# Antibody Fv swaps against an Arc-like DNA binding domain-containing protein

The target was a bacterial Arc-like DNA binding domain-containing protein: MAERKAISLRLDPAVHDAIARWAADDLRSVNAQIEVILRDGLRRAGRLSNNTGELPKRGRPRKDAAKSNDA

The starting Fv, numbered sequentially along each chain, was: VH: QVQLLQSGAELVRPGSSVKISCKASGYTLTDSAVHWVKQRPGQGLEWIGQIYPANGLIHYNGNFRDKATLTADKSSSTAYMHLSSLTSEDSAVYFCARYGSGEGIRMYWGQGTLVTVSA VL: DIQMTQSPASLSVSVGETVTITCRASENLDNDLIWYQQKQGKSPQLLVYAANKLVDGVPSRFSGSGSGTQYSLKINSLQSEDFGSYYCQHILLYPYTFGAGTKLEIK

Computed backbone of the complex, before any changes:
């Protein structure tokens, strides 16, 4: 079983607070929220390897995924 | 008082499709995801996927990627799950659920929608 | 996918007894784990989040514990309303899989 890699982050306080609020809304840790955000970002950029789960088929249509990219 | 109200029971034939709705009543909660969960009779809980209504992000359990399609209408506070190409394995109760974190920790569940696929 | 192994699958006990239900994850969850209670014919209800934080209104006889890959839900002095099914779920990374459940029955 692969062990997760640890890294230290120095984040803009506004970015940190936004992540923490999102994590709280989904009842998960800040670390778990960062992992999801990073995976989604890497997948949209085409930089996530094939050793991970599949991208959602219909979750990228004309409206939903494009809106999140605008932020 | 917040409630998630799901559409009513469905009795359908194999090969057809069904669309289940999940509407938040009361007031709109945070931007948390709407989760969908399957429970076959006498069986455990199975996570189908989630959708964030505010920005349209969707994540699926791979086992449901070709079975379920999640959508949401933010203006009506309603999430939807479309199930396609139904078989007897799809007969189950389907729940929606959503977290809230305003005053105290809350999780809201719909009442469940029974789907019965019968030849 | 993270696999959740929940035990026991069922348990027959009397009112007043203490029970422990366990979940083992295939990888470290860092306490991103939830416990639910489900009474027959009803929706699941949240009992514990973050592995050990009890939801307001849940009786104090319930407690969650554990870390890493091993987590437990303990019910002290079981009451008649505690019978039903119990599930763990991790929320570390989708898919957010559940344990197979524990059916708690009257002996």

All structures and effects on binding were predicted computationally rather than measured.

## Heavy-chain Y52R/G100D, light-chain Y96L

Heavy-chain Y52R/G100D with light-chain Y96L left predicted binding about the same, so the starting Fv remained the template. In CDR-H2, Arg52 exchanged tyrosine's hydrogen bond to target Asp26 for a salt bridge and still lay against target Trp22. Light-chain Leu96 lost the hydrogen bond to target Arg28, and heavy-chain Asp100 made no stable contact. Gain and loss may have cancelled.

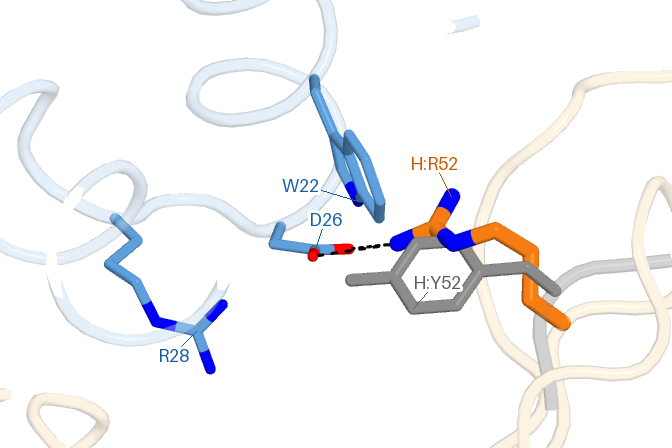
Heavy-chain Y52R near target Trp22, Asp26 and Arg28, with the old side chain gray, the new orange and the target blue. These views use one predicted model apiece and draw its polar contacts as dashes; some don't hold up in repeat predictions, and the text doesn't count them.

## Heavy-chain Y52W/I105V, light-chain L92V

Heavy-chain Y52W/I105V with light-chain L92V underperformed the template in silico. Both heavy-chain positions kept their contacts, but the shorter Val92 in CDR-L3 no longer reached target Ala32. The pose moved, and light-chain Ile91 lost its backbone hydrogen bond to target Arg28, suggesting a poorer fit of this loop.

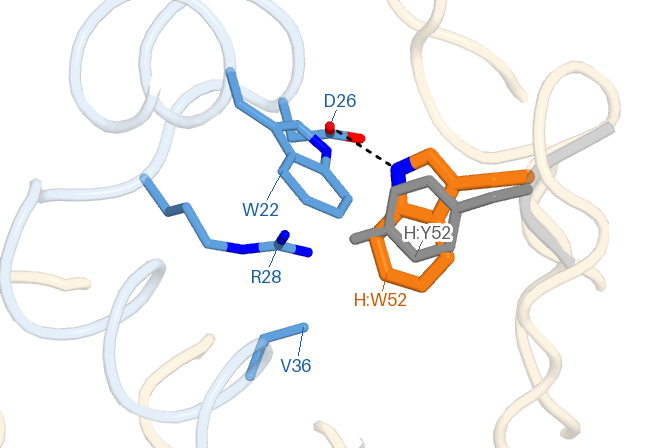
Heavy-chain Y52W near target Trp22, Asp26 and Arg28, with the old binder overlaid on the new pose.

## Heavy-chain Y99N/G100D, light-chain L92Y

With heavy-chain Y99N/G100D and light-chain L92Y, the modelled interface improved, and this design became the template. In CDR-H3, Asn99 gave up packing against target Asp26, retained target Leu27 and hydrogen-bonded to the backbone of target Asp25; Asp100 again made no stable contact. Light-chain Tyr92 extended leucine's packing against target Arg4 and Ala32 to Glu35 and hydrogen-bonded to target Asn31. The compact amide and the larger polar ring may both have helped.

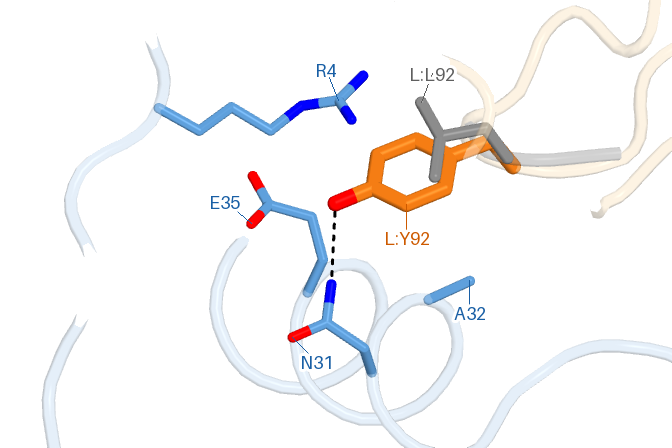
Light-chain L92Y with target Arg4, Asn31, Ala32 and Glu35.

## Heavy-chain T28G/S101A/R106K

Heavy-chain T28G/S101A/R106K roughly matched the template in silico and was not retained. In CDR-H3, Ala101 lost serine's hydrogen bond to target Asp25 and only grazed target Ala24 and Asp25, suggesting that the hydroxyl was dispensable. Heavy-chain positions 28 and 106 had no persistent target contact before or after.

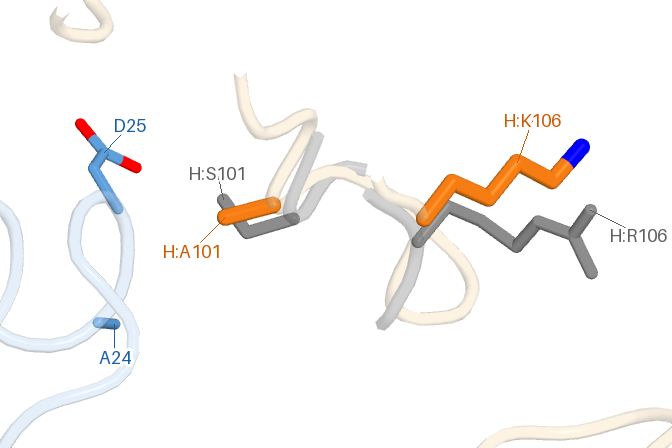
Heavy-chain S101A/R106K with target Ala24 and Asp25.

## Heavy-chain Y52R/I105P, light-chain I91V

Heavy-chain Y52R/I105P with light-chain I91V was predicted to be about neutral, and the template stood. Heavy-chain Arg52 again formed a salt bridge with target Asp26, and heavy-chain Pro105 preserved contact with target Leu27. Light-chain Val91 lost its own contact with that leucine but kept the backbone hydrogen bond to target Arg28, which needs no particular side chain.

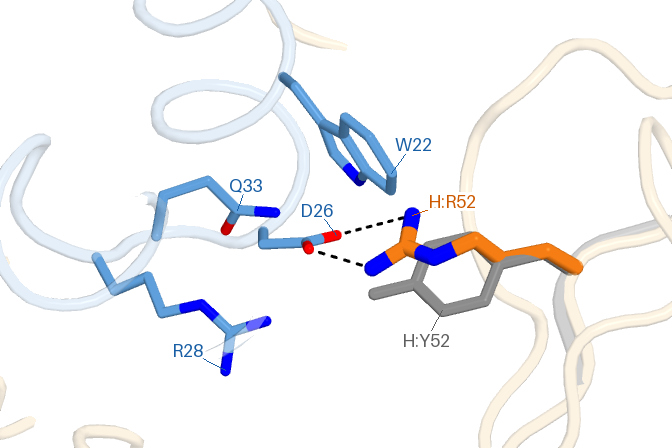
Heavy-chain Y52R near target Trp22, Asp26 and Arg28, with the old binder overlaid on the new pose.

## Heavy-chain S101A, light-chain D32N/Y96L

Heavy-chain S101A with light-chain D32N/Y96L outperformed the template in silico and replaced it. Heavy-chain Ala101 now rested against target Ala24 and Asp25. In CDR-L1, Asn32 stopped packing against target Arg28 but preserved aspartate's hydrogen bonds to target Ser29, which thus needed no charge.

Light-chain Leu96 gave up hydrogen bonding to target Arg28, and light-chain Tyr94 took over, releasing target Asp40. Light-chain Tyr92 lost its bond to target Asn31. S101A and Y96L had each appeared in neutral designs, which points to D32N or the combination, although no swap was isolated.

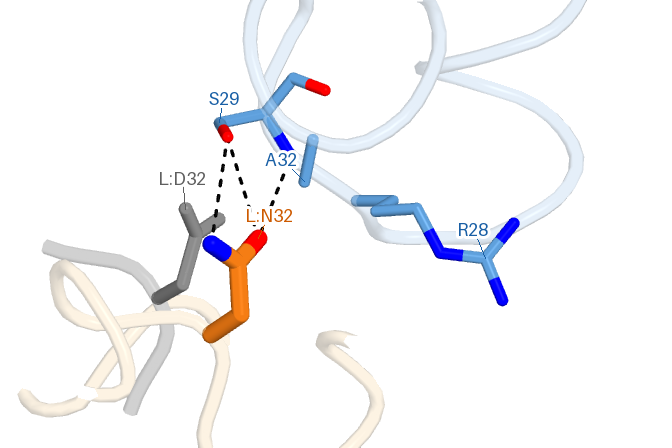
Light-chain D32N with target Arg28, Ser29 and Ala32.

## Light-chain I91P/Y92I/Y94N

Light-chain I91P/Y92I/Y94N was predicted to impair binding. Within CDR-L3, Pro91 lost target Leu27, and Ile92 kept target Ala32 but lost tyrosine's packing and hydrogen bond with target Arg4. Light-chain Asn94 retained neither the bond to target Arg28 nor the packing against target Val36 and Ala71. The smaller side chains probably lacked reach.

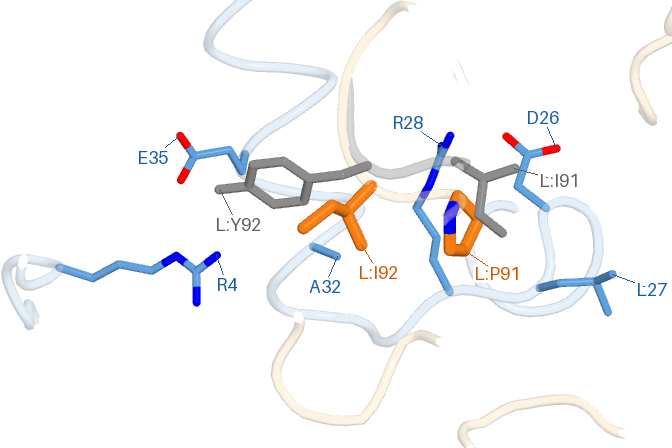
Light-chain I91P/Y92I with target Arg4, Leu27, Arg28 and Ala32.

## Heavy-chain Y52F/I105V, light-chain L93E

The modelled interface deteriorated sharply with heavy-chain Y52F/I105V and light-chain L93E. Heavy-chain Phe52 still lay against target Trp22 and Asp26 but, lacking a hydroxyl, hydrogen-bonded to neither. Heavy-chain Val105 retained target Leu27. Light-chain Glu93 replaced packing against target Arg39 with a salt bridge, yet sat close to target Glu35. Lost hydrogen bonds and charge repulsion were both plausible causes.

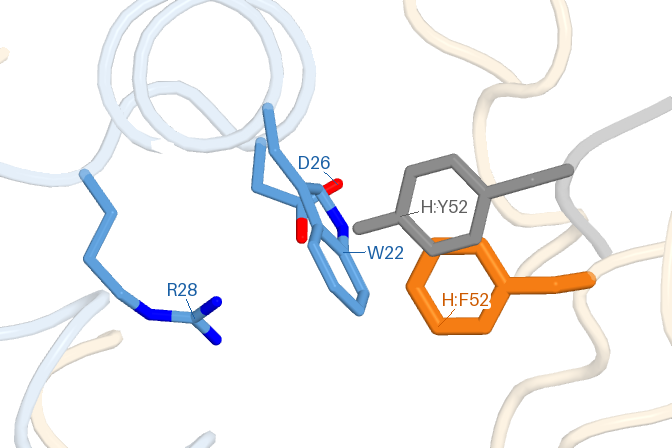
Heavy-chain Y52F with target Trp22, Asp26 and Arg28.

## Light-chain Y92F/Y94I/L96F

Light-chain Y92F/Y94I/L96F underperformed in silico. In CDR-L3, Phe92 preserved packing but lost the hydrogen bond to target Arg4, while Ile94 lost the bond to target Arg28 and only brushed target Val36. Closer packing of light-chain Phe96 against target Arg28 apparently did not compensate.

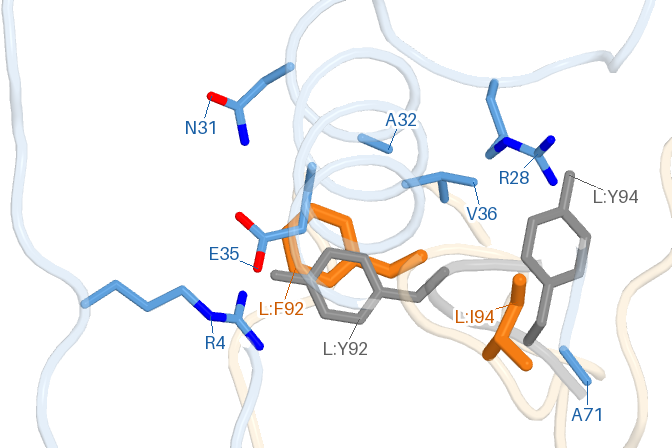
Light-chain Y92F/Y94I with target Arg4, Arg28, Ala32 and Val36.

## Heavy-chain H59I, light-chain N32L/Y92E

Heavy-chain H59I with light-chain N32L/Y92E was predicted to impair binding severely. No reliable pose emerged, so the new contacts were unknown. Nonpolar side chains could not reproduce the hydrogen bonds from heavy-chain His59 to target Asp40 or from light-chain Asn32 to target Ser29; losing the ring against target Arg4 may also have mattered.

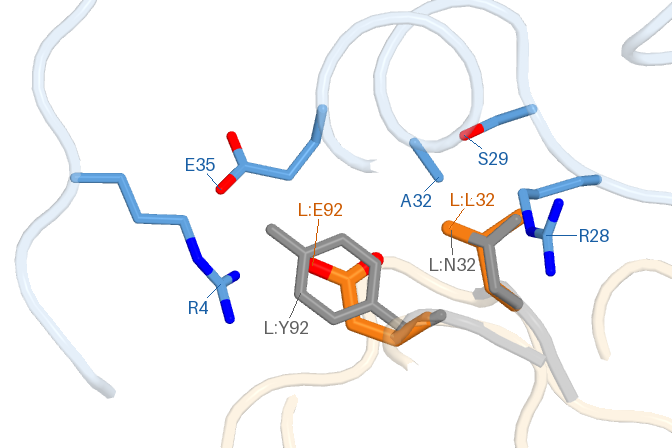
Light-chain N32L/Y92E overlaid on the template's pose, near target Arg4, Ser29 and Glu35.

## Heavy-chain Y52R/I105T, light-chain Y94S

Heavy-chain Y52R/I105T with light-chain Y94S greatly underperformed in silico. Heavy-chain Arg52 paired with target Asp26, but the smaller, polar Thr105 in CDR-H3 scarcely reached target Leu27, and light-chain Ser94 lost target Arg28 and Val36. Because Y52R had occurred in neutral designs, the other swaps seemed likelier causes, although the template had since changed.

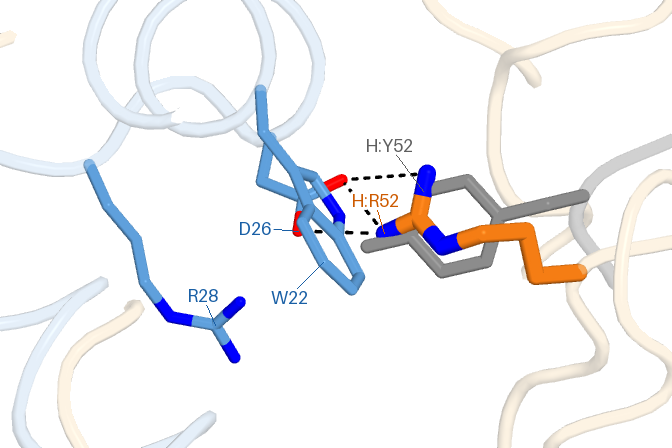
Heavy-chain Y52R with target Trp22, Asp26 and Arg28.

## Heavy-chain L57F/I105V, light-chain N32H

With heavy-chain L57F/I105V and light-chain N32H, the modelled interface deteriorated. In CDR-H2, Phe57 lost leucine's contact with target Trp22, a possible cause. Light-chain His32 kept the hydrogen bonds to target Ser29 and added packing against target Arg28 and Ala32. Heavy-chain Val105 still touched target Leu27; every design carrying it had underperformed, but its contacts offered no explanation.

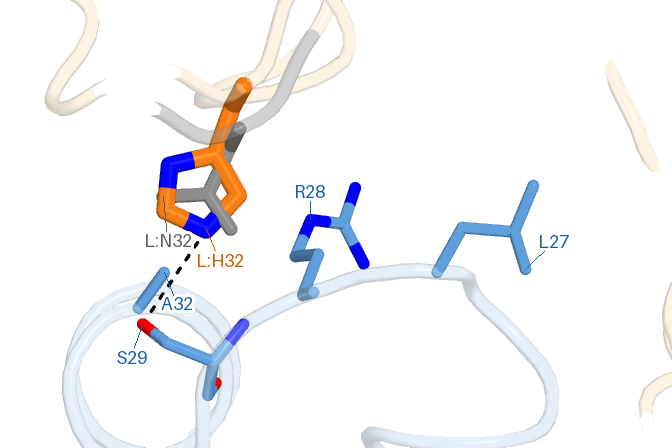
Light-chain N32H with target Leu27, Arg28, Ser29 and Ala32.

## Heavy-chain Y52R/P53M/L57I

Heavy-chain Y52R/P53M/L57I was predicted to impair binding. Within CDR-H2, Arg52 formed its salt bridge with target Asp26 but also approached the like-charged target Arg28. Heavy-chain Ile57 lost target Trp22, and heavy-chain Met53, like proline, made no stable contact. Repulsion, lost packing or an altered loop shape could each have contributed.

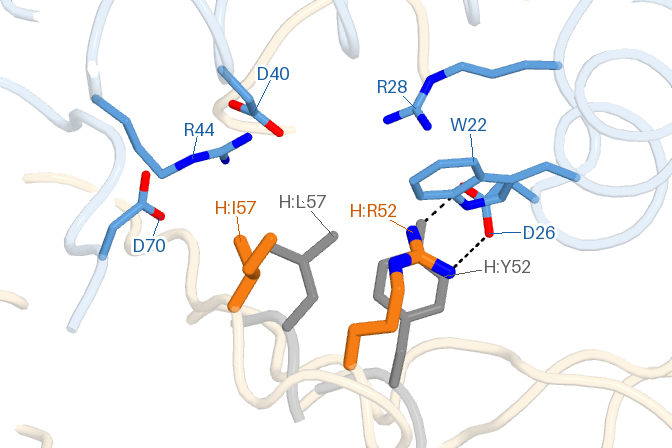
Heavy-chain Y52R/L57I with target Trp22, Asp26, Arg28, Arg44 and Asp70.

## Heavy-chain H59Y, light-chain Y92Q/Y94M

Heavy-chain H59Y with light-chain Y92Q/Y94M underperformed the template in silico. Heavy-chain Tyr59 lay against target Val36 and Asp40 without histidine's hydrogen bond to the latter. Light-chain Gln92 and Met94 made only glancing contacts and lost the bonds to target Arg4 and Arg28, suggesting that flexible side chains substituted poorly for the rings.

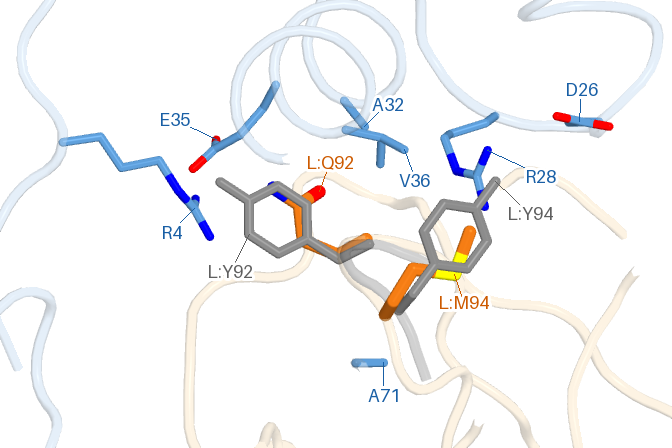
Light-chain Y92Q/Y94M with target Arg4, Arg28, Ala32 and Val36.

## Light-chain N32Y/Y92D/L93Y

With light-chain N32Y/Y92D/L93Y, the modelled interface deteriorated greatly. The pose was too uncertain to assign contacts. The new tyrosines may have crowded target Ser29 and Arg39, while light-chain Asp92 removed a packing ring and may have repelled target Glu35.

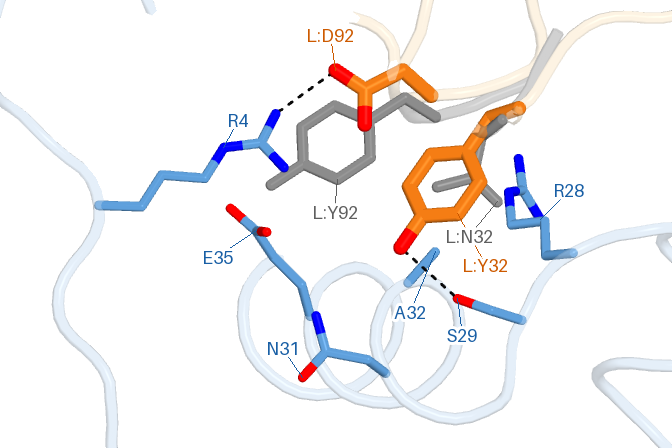
Light-chain N32Y/Y92D overlaid on the template's pose, near target Arg4, Ser29 and Glu35.

## Heavy-chain Y99N/G100D/S101A, light-chain D32N/L92Y/Y96L

The best design combined heavy-chain Y99N/G100D/S101A with light-chain D32N/L92Y/Y96L. It far outperformed the starting Fv in silico, with a moderately confident predicted interface.

Its sequence was: VH: QVQLLQSGAELVRPGSSVKISCKASGYTLTDSAVHWVKQRPGQGLEWIGQIYPANGLIHYNGNFRDKATLTADKSSSTAYMHLSSLTSEDSAVYFCARNDAGEGIRMYWGQGTLVTVSA VL: DIQMTQSPASLSVSVGETVTITCRASENLDNNLIWYQQKQGKSPQLLVYAANKLVDGVPSRFSGSGSGTQYSLKINSLQSEDFGSYYCQHIYLYPLTFGAGTKLEIK

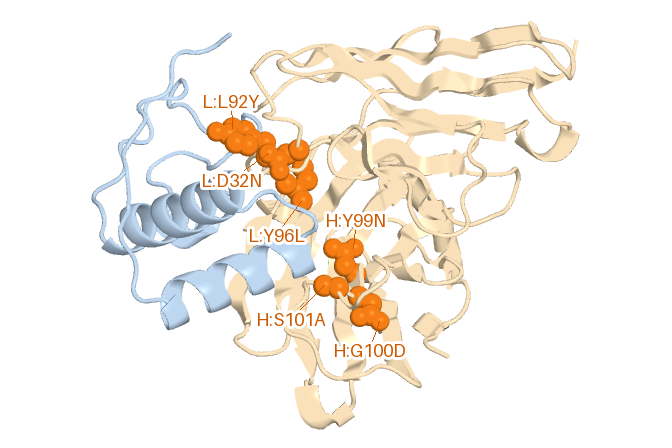
The final complex, with the target pale blue, the binder pale orange and side chains that differ from the start as orange spheres.

As inferred from grouped swaps, the predictions favored tyrosines at light-chain 92 and 94, which packed against target Ala32 and Val36 while hydrogen-bonding to target Arg4 and Arg28. Heavy-chain Tyr52 served similarly at target Trp22 and Asp26, where arginine was sometimes tolerated. Aliphatic side chains suited heavy-chain 57 against target Trp22, heavy-chain 105 and light-chain 91 around target Leu27, and light-chain 93 along target Arg39. Compact residues suited the target's Ala24 to Ser29 stretch: asparagine at heavy-chain 99 and light-chain 32, and alanine at heavy-chain 101. Heavy-chain His59 supplied a hydrogen bond to target Asp40.

The predictions disfavored removing the hydroxyls of the retained interface tyrosines, shrinking light-chain 92 or 94, losing packing against target Trp22, and placing like charges beside target Glu35 or Arg28.